Engineer: What surface of the target does this nanobody cover?

Analyst: A helical patch on rice phosphopantothenate--cysteine ligase 2, with a mix of charged and nonpolar side chains. All structures and outcomes here come from computation, not experiment.

Engineer: Here is the target: MAADPTTGGGEAESFFRAAPPLRDQDRVAGDLADFVARHSGSGGGGRLAGVVCVTSGGTTVPLEQRCVRYIDNFSSGQRGAASTEYFLKAGYAVIFIYRRGSKQPYCRFLPEDSFLDLFELGEESDIQVPESHAAVVKTAIRNYRKAIDEGLLLKLPFTTIFEYLQLLQMVGTAMNCLGRQGMFYLAAAVSDFYVPWESMAKHKIESASGPLNMQLNQVPKMLFILRKQWAPSAFCVSFKLETDPDILLQKAEAALRKYGMNVVVANELANYKDVVVMVTSNGRTTVRRPSKEDDVEEQLIDLLVEMHSEHIMQLNQDVHKLT

And the starting nanobody, numbered sequentially rather than by an antibody scheme: EVQLVESGGGVVQPGGSLRLSCAASGFTFSTYALYWYRQAAGIERELIASIYRGGETNYVDSVKGRFTISRDNSENTMYLQMNSLRAEDTGLYYCATPYWLSGKYEYYWGQGTLVTVSS

Folding the sequences together gives this model.
Amino acid sequence: MAADPTTGGGEAESFFRAAPPLRDQDRVAGDLADFVARHSGSGGGGRLAGVVCVTSGGTTVPLEQRCVRYIDNFSSGQRGAASTEYFLKAGYAVIFIYRRGSKQPYCRFLPEDSFLDLFELGEESDIQVPESHAAVVKTAIRNYRKAIDEGLLLKLPFTTIFEYLQLLQMVGTAMNCLGRQGMFYLAAAVSDFYVPWESMAKHKIESASGPLNMQLNQVPKMLFILRKQWAPSAFCVSFKLETDPDILLQKAEAALRKYGMNVVVANELANYKDVVVMVTSNGRTTVRRPSKEDDVEEQLIDLLVEMHSEHIMQLNQDVHKLT
Amino acid sequence: EVQLVESGGGVVQPGGSLRLSCAASGFTFSTYALYWYRQAAGIERELIASIYRGGETNYVDSVKGRFTISRDNSENTMYLQMNSLRAEDTGLYYCATPYWLSGKYEYYWGQGTLVTVSS
């Protein structure tokens, strides 16, 4: 039986079978099941706008099984972290699949390299936050605690391409029961190639052997599998980032059709914080932040929420007839 | 081999009560959320009640106050106590749980138990 050349279905199954086991898989599965169950059913009854899976940061491709070295598909995670904040504000529950060490929701403006500057020793050696940081830290804690304590934010970390795709599969299949209420917001920078796990050196590769030759396999077309198998009714948003604006919109339109995306967000590398173009089957919508003090994600998420609301409300005549 | 078996369905008059049971096997019952779904004729299955591994519960508005979901982890059994039953509660009731099997996260379902509310 020949595989569909556009799906890579057999290659996807081989990828997962050969991948290293996901650490804490049972705990992740339990947490995910609880989260999805909490937000199923009456969640669409006017209190919850939807459930979104946001992917954020960049994947790595390990070069050794006990990895010291890797190829990094870098992303700070700013887009995903900011978008998660705006989805939560819009009344969504969020599953946040993120690269360890990337930007986190509500923490984007806090010092990373100067973490101890957030604290000082007060009287009797009590730990406190200096006045200069107090308002920012209080706001971050309040917003984060509310999201976690109300069960609206589930954080699932990854580092490798293997972990990322394993988590995406788990979330994709789990969210299928949400139907049209589910959204995928796939902002992570995902590697296109990987070293097969069984082909890797078990330990650090020695440089004394001369040039390093490596076989890189293509990562299976997981966007296609997500759209066709795991969560076919969900509202799917993907991203295209290019340095060349002349080809950017062409590639975004091609991705829209090839993968059956509802929206492809087109970004130019030079100005991706300032402006994005939303590409849909109905045309293009340019979103521009008013100033450098604003997030482009605020209006982007407002528009996506509106489009998703229309997607949820579109009842297929055939679905009602199949009763 | 994950198995869920519902029981306790039957015919009852409006205002009456029934207690459904879901016996589970083949997985670590205590670590997963458990659900009751209802399917009326000509309608898709709808989630009506959830119980999380920590014991927290959730209900759709149409059953809140009338139905109570519970679990007994020592007996691997989930329950649905249905009080003040109405004609619109008539349907096939399923228990469900998600489970990770063979690289996939899937929902497992029982065969369903029929509840008929009629005078």

Is G54S/E56S/Y107D harmful or helpful?

Analyst: Neither, the predictions suggest. The starting design has no reliable placement on the target, and two CDR2 mutations plus one in CDR3 don't supply one. The start remains the current lead.

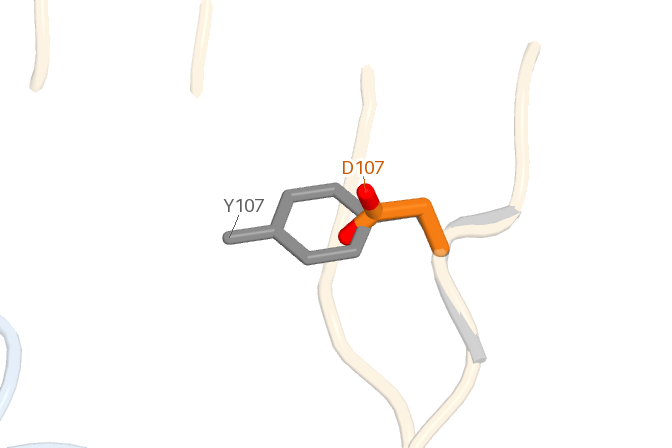
Y107D, with the old binder laid onto the new pose, the old side chain gray and the new orange; target residues, otherwise blue, are too distant to draw. Only one of the repeated predictions is pictured each time, with dashes for its possible hydrogen bonds; only those that persist from model to model count as bonds in the text.

Engineer: Does E56S/S102R/Y107D show enhanced affinity over the current lead?

Analyst: No, it is predicted to be comparably poor. With arginine added to CDR3, the binder still has no convincing position, so nothing is kept.

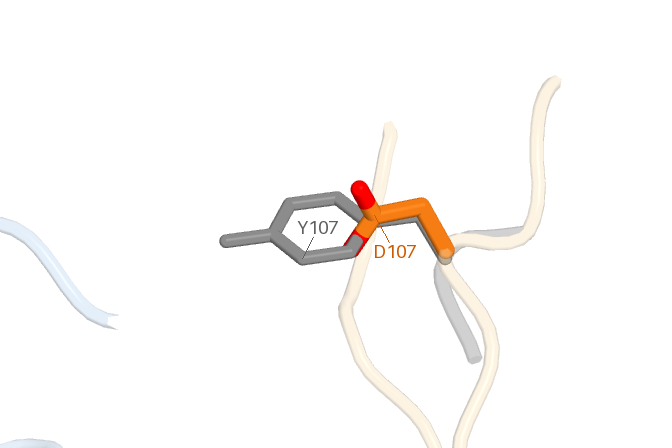
Y107D, with the old binder overlaid on the new pose and no target residue nearby.

Engineer: If we introduce A33G/E56S/Y107D, should we expect improvement?

Analyst: Yes, a large one is expected, and this becomes the current lead. A definite pose appears, with the backbone of CDR1's Gly33 hydrogen-bonding to target Asp34. Binder Ser56 grazes target Arg38, and binder Asp107 makes no lasting contact. Those two also appear in the earlier designs, which points toward A33G without strictly isolating it.

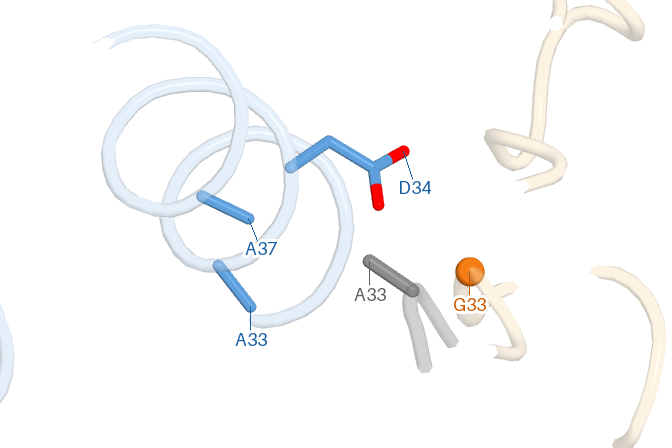
A33G beside target Ala33, Asp34 and Ala37.

Engineer: Is the binder worse after T31N/G33A?

Analyst: Yes, it is predicted to bind far worse. In the current lead, Thr31 brushes target Asp26 and Gly30, while Gly33 bonds to target Asp34. With both CDR1 residues changed, the pose becomes uncertain.

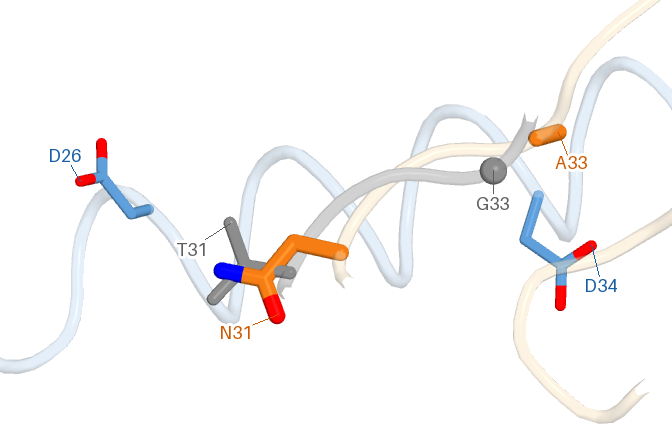
T31N/G33A with target Asp26 and Asp34.

Engineer: Would G33A/S56D/K104E help or hurt the interaction?

Analyst: Hurt, badly, in the model. An aspartate near target Arg38 looks sensible, and CDR3's Lys104 has no stable contact to lose, yet the binder can no longer be placed reliably.

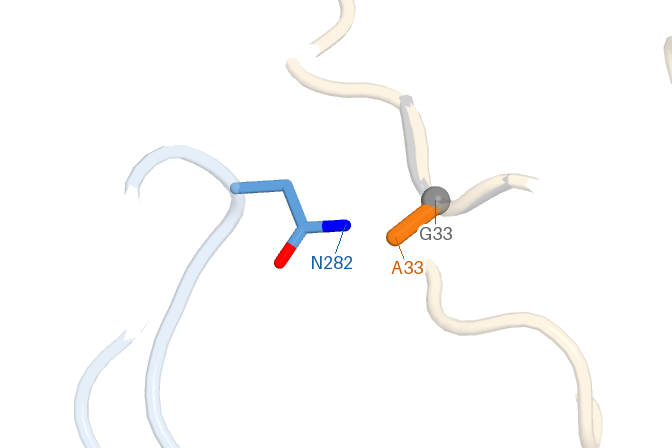
G33A near target Asn282, with the old binder overlaid on the new pose.

Engineer: Gain, loss or no change from T31I/G33A/S56D?

Analyst: A large predicted loss. Binder position 31 is now hydrophobic rather than polar, but as with asparagine there, no dependable pose emerges.

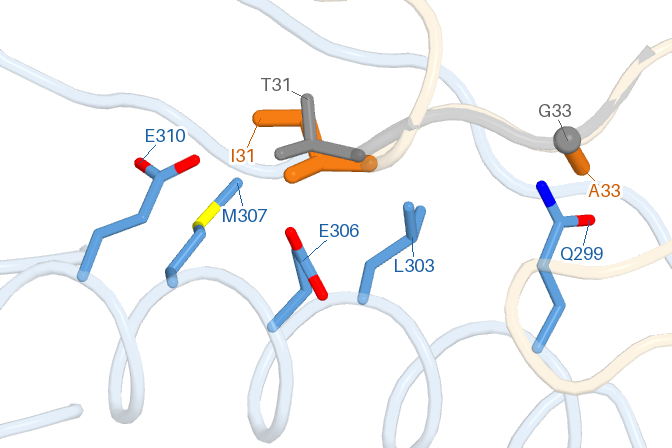
T31I/G33A near target Gln299, Leu303, Glu306, Met307 and Glu310, with the old binder overlaid on the new pose.

Engineer: Is S30D/G33A harmful or helpful?

Analyst: Very harmful, by prediction. CDR1's Ser30 has no regular partner on the target, yet the pose is lost again. All four declines share binder Ala33, making it the likely cause, though it is never tested alone.

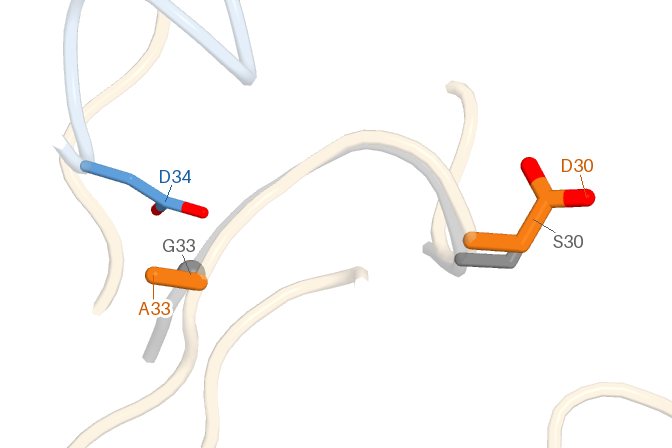
S30D/G33A with target Asp34.

Engineer: Does G33V/S102E show enhanced affinity?

Analyst: Yes, predicted affinity is greatly enhanced, and both mutations carry forward. Binder Val33 trades glycine's backbone bond for packing against target Asp34 and Ala37, while binder Glu102 stays off the interface. CDR1's Thr28 gains hydrogen bonds to target Asp26, and its Thr31 meets target Arg27, although binder Tyr35 and Arg53 lose contacts. Valine may reseat the loop, but the contacts don't explain why alanine, intermediate in size, fares worse than both glycine and valine.

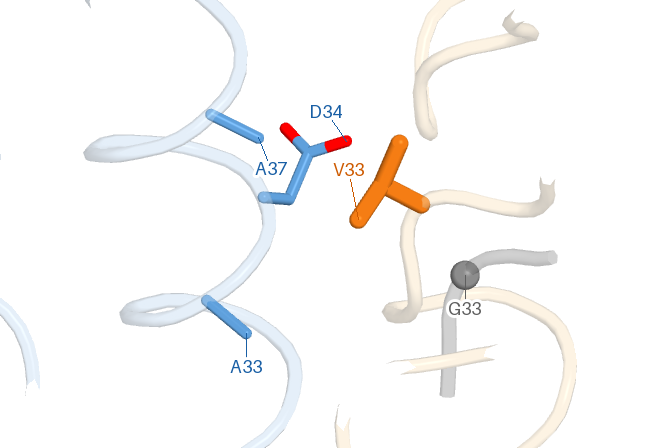
G33V beside target Ala33, Asp34 and Ala37.

Engineer: Should we expect V33A/E102S/D107Y to improve the binder?

Analyst: No, expect a steep decline, with no trustworthy pose. Of the three residues replaced, only Val33 consistently touches the target, so its removal is the main suspect.

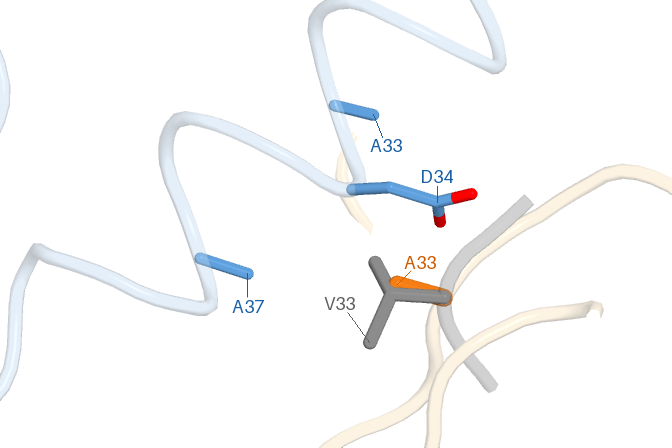
V33A with target Ala33, Asp34 and Ala37.

Engineer: Is V33A/S56E/E102S worse than the current lead?

Analyst: Yes, modelled binding is far worse. Binder Asp107 stays this time, and the pose still dissolves. Binder Ser56 and Glu102 have no firm contacts to give up, which again implicates position 33.

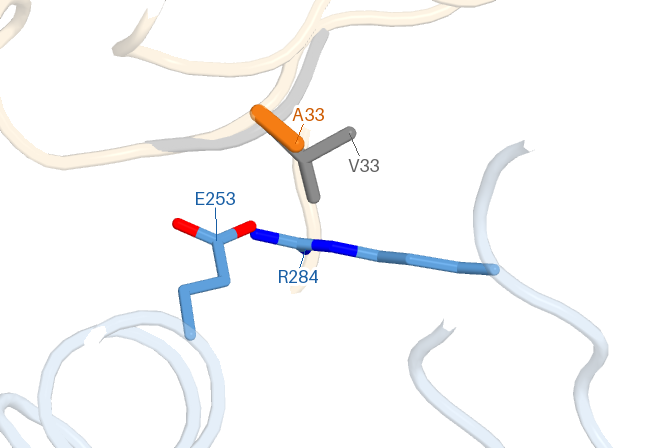
V33A near target Glu253 and Arg284, with the old binder overlaid on the new pose.

Engineer: Would S30D/T31R/G54E/L101T/E102S help or hurt?

Analyst: It is predicted to help, and all five enter the current lead. Like threonine, binder Arg31 lies against target Arg27 and Gly30, but it also forms a salt bridge with target Asp31. That plausibly outweighs repulsion from target Arg27. The other four positions make no persistent contact before or after, though they may contribute indirectly.

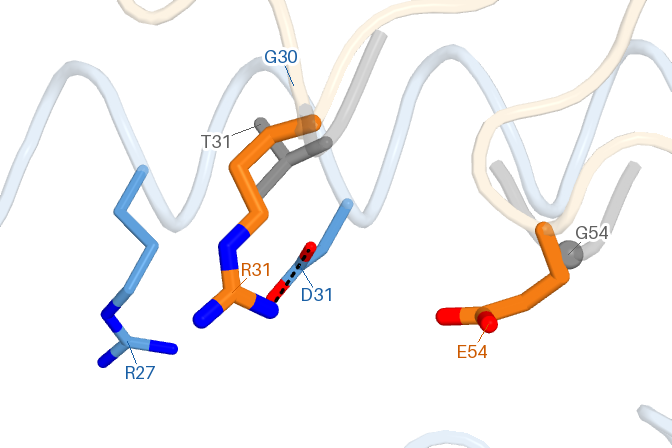
T31R/G54E with target Arg27, Gly30 and Asp31.

Engineer: Gain, loss or no change from Y52W/Y105W?

Analyst: No real change is predicted, so neither is kept. CDR2's Trp52 retains tyrosine's packing against target Asp34, Ala37 and Arg38, adding a hydrogen bond to the Asp34 backbone. CDR3's Trp105 still covers target Ala29, Leu32, Ala33, Met170 and Ala174, exchanging a bond to the Ala29 backbone for bonds to Thr173 and the Met170 backbone. Binder Trp100 loses touch with target Ala29, perhaps offsetting the additions.

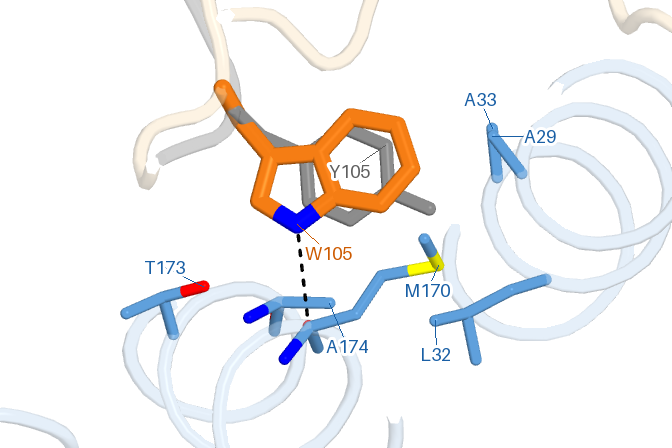
Y105W among target Ala29, Leu32, Ala33, Met170, Thr173 and Ala174.

Engineer: Is P98L harmful or helpful?

Analyst: Severely harmful, the model says. CDR3's Pro98 rests on target Ala33, which leucine only skims. Binder Thr28 also loses its bonds to target Asp26, and binder Arg31 leaves target Gly30, despite new contacts elsewhere. Proline's rigid ring probably holds a loop shape that lets CDR1 sit properly too.

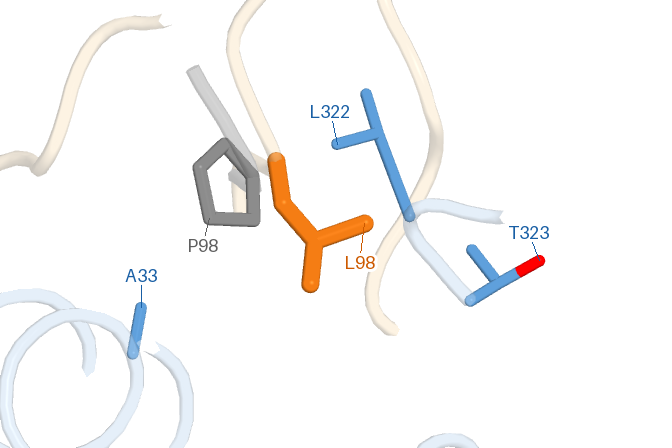
P98L with target Ala33, Leu322 and Thr323.

Engineer: Does G103Y enhance affinity?

Analyst: No, predicted affinity is sharply diminished. CDR3's Gly103 lightly touches target Gln169 and Thr173, and tyrosine leaves the binder without a clear pose. The ring may not fit, or the loop may need backbone angles that favor glycine.

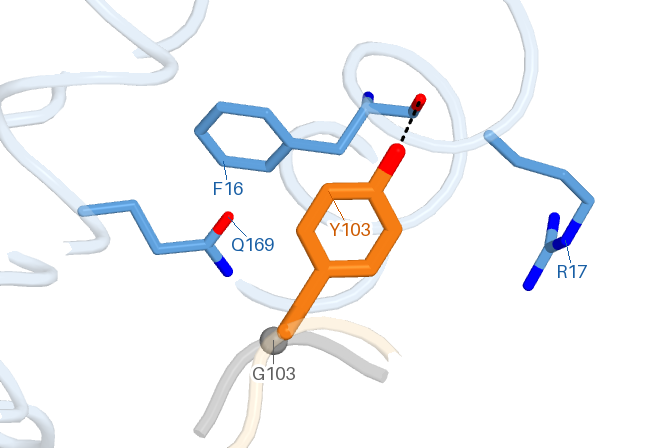
G103Y with target Phe16, Arg17 and Gln169.

Engineer: If we introduce Y52F/E54D/S56T, should the binder improve?

Analyst: Yes, a slight improvement is expected, and these CDR2 mutations carry forward. Phe52 keeps the packing against target Asp34, Ala37 and Arg38, so the hydroxyl seems dispensable. The other two positions now reach target Arg38, Asp54 through a salt bridge and Thr56 only marginally. The charge pair may explain the gain, but it isn't isolated.

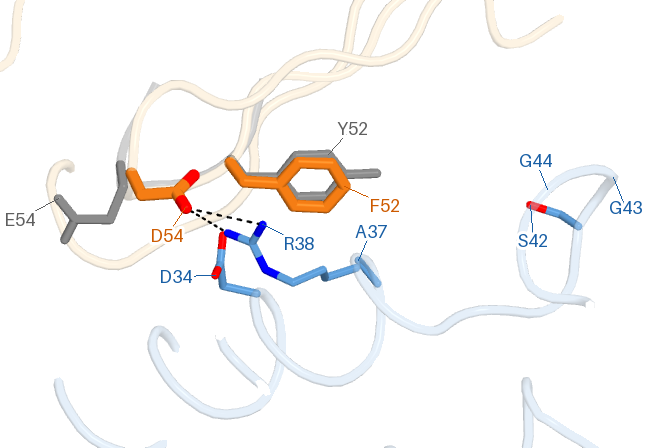
Y52F/E54D with target residues including Asp34, Ala37, Arg38 and Ser42.

Engineer: Is the binder worse after N58K/Y105W?

Analyst: No, it is predicted to bind about the same, and the current lead stands. Unlike asparagine, CDR2's Lys58 hydrogen-bonds to the backbone of target Arg38, and binder Trp105 again bonds to target Met170 and Thr173. But binder Arg31 and Trp100 lose packing against target Arg27 and Ala29 respectively, which may cancel any benefit.

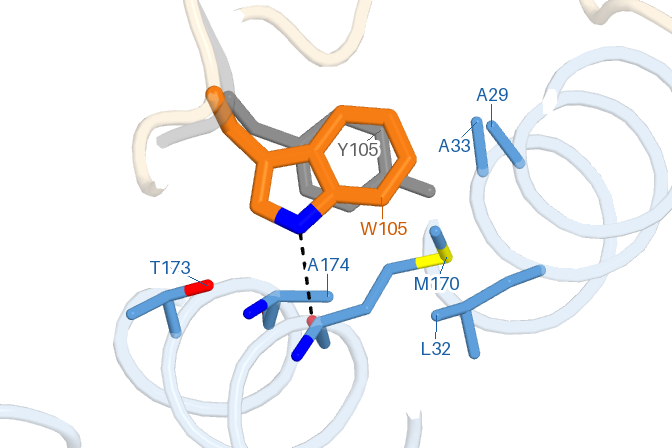
Y105W beside target Ala29, Leu32, Ala33, Met170, Thr173 and Ala174.

Engineer: Would R31Y help or hurt?

Analyst: Hurt slightly, by prediction, so arginine stays. Tyrosine lies against target Asp26 and Arg27 and removes the repulsion, but forfeits the salt bridge to target Asp31. Binder Thr28 and Tyr32 each lose a hydrogen bond to target Asp26. New packing elsewhere may soften the cost.

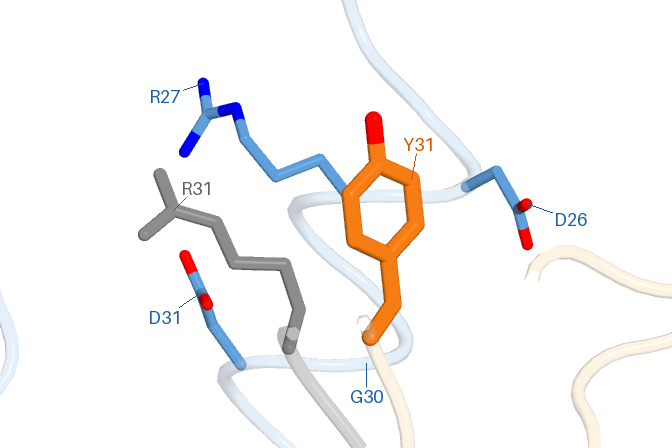
R31Y with target Asp26, Arg27, Gly30 and Asp31.

Engineer: Gain, loss or no change from G55K/Y105W?

Analyst: A predicted gain, and both are kept. Binder Trp105 covers the same nonpolar patch as tyrosine, again swapping the bond to target Ala29 for bonds to Met170 and Thr173. CDR2's position 55 has no sustained contact as glycine or lysine. Since tryptophan makes identical contacts in two designs that bring no gain, those contacts alone don't explain this result.

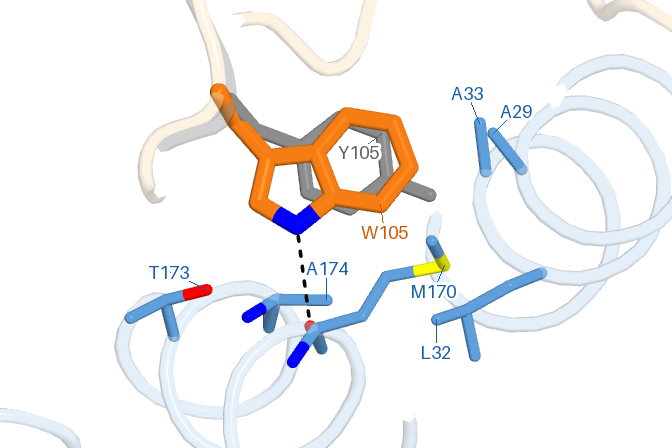
Y105W with target Ala29, Leu32, Ala33, Met170, Thr173 and Ala174.

Engineer: Which design is best overall?

Analyst: That one, predicted to be far better than the start. It carries S30D/T31R/A33V/Y52F/G54D/G55K/E56T/L101T/Y105W/Y107D and reads: EVQLVESGGGVVQPGGSLRLSCAASGFTFDRYVLYWYRQAAGIERELIASIFRDKTTNYVDSVKGRFTISRDNSENTMYLQMNSLRAEDTGLYYCATPYWTSGKWEDYWGQGTLVTVSS

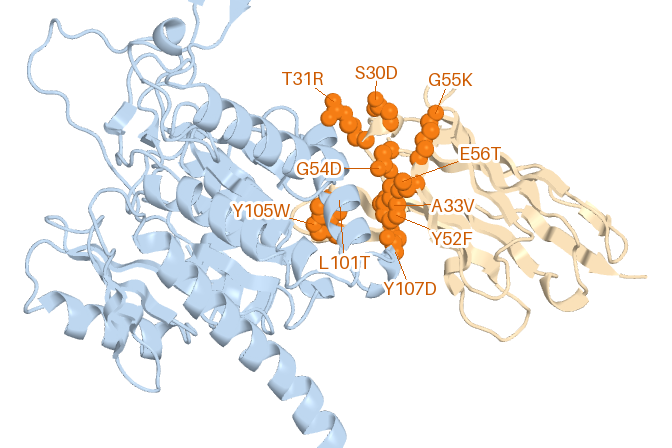
The final complex, with the target pale blue, the binder pale orange and side chains that differ from the start as orange spheres.

Engineer: So what does this target want from a binder?

Analyst: The predictions favor nonpolar packing on its helices, with partners for its exposed charges. In CDR1, that means Val33 against target Asp34 and Ala37, Thr28 and Tyr32 hydrogen-bonding to target Asp26, and positive Arg31 pairing with target Asp31. In CDR2, Arg53 pairs with that same aspartate, aromatic Phe52 lies along the helix, and acidic Asp54 and polar Thr56 engage target Arg38. In CDR3, Trp100 covers target Gln25, Gln169 and Met170, while tryptophan or tyrosine at 105 covers the patch around target Leu32 and Met170.

They disfavor alanine at binder position 33, leucine for Pro98, tyrosine for Gly103 and, mildly, tyrosine for Arg31. They also suggest judging a mutation across the whole interface, because new contacts in one loop often come with losses in another.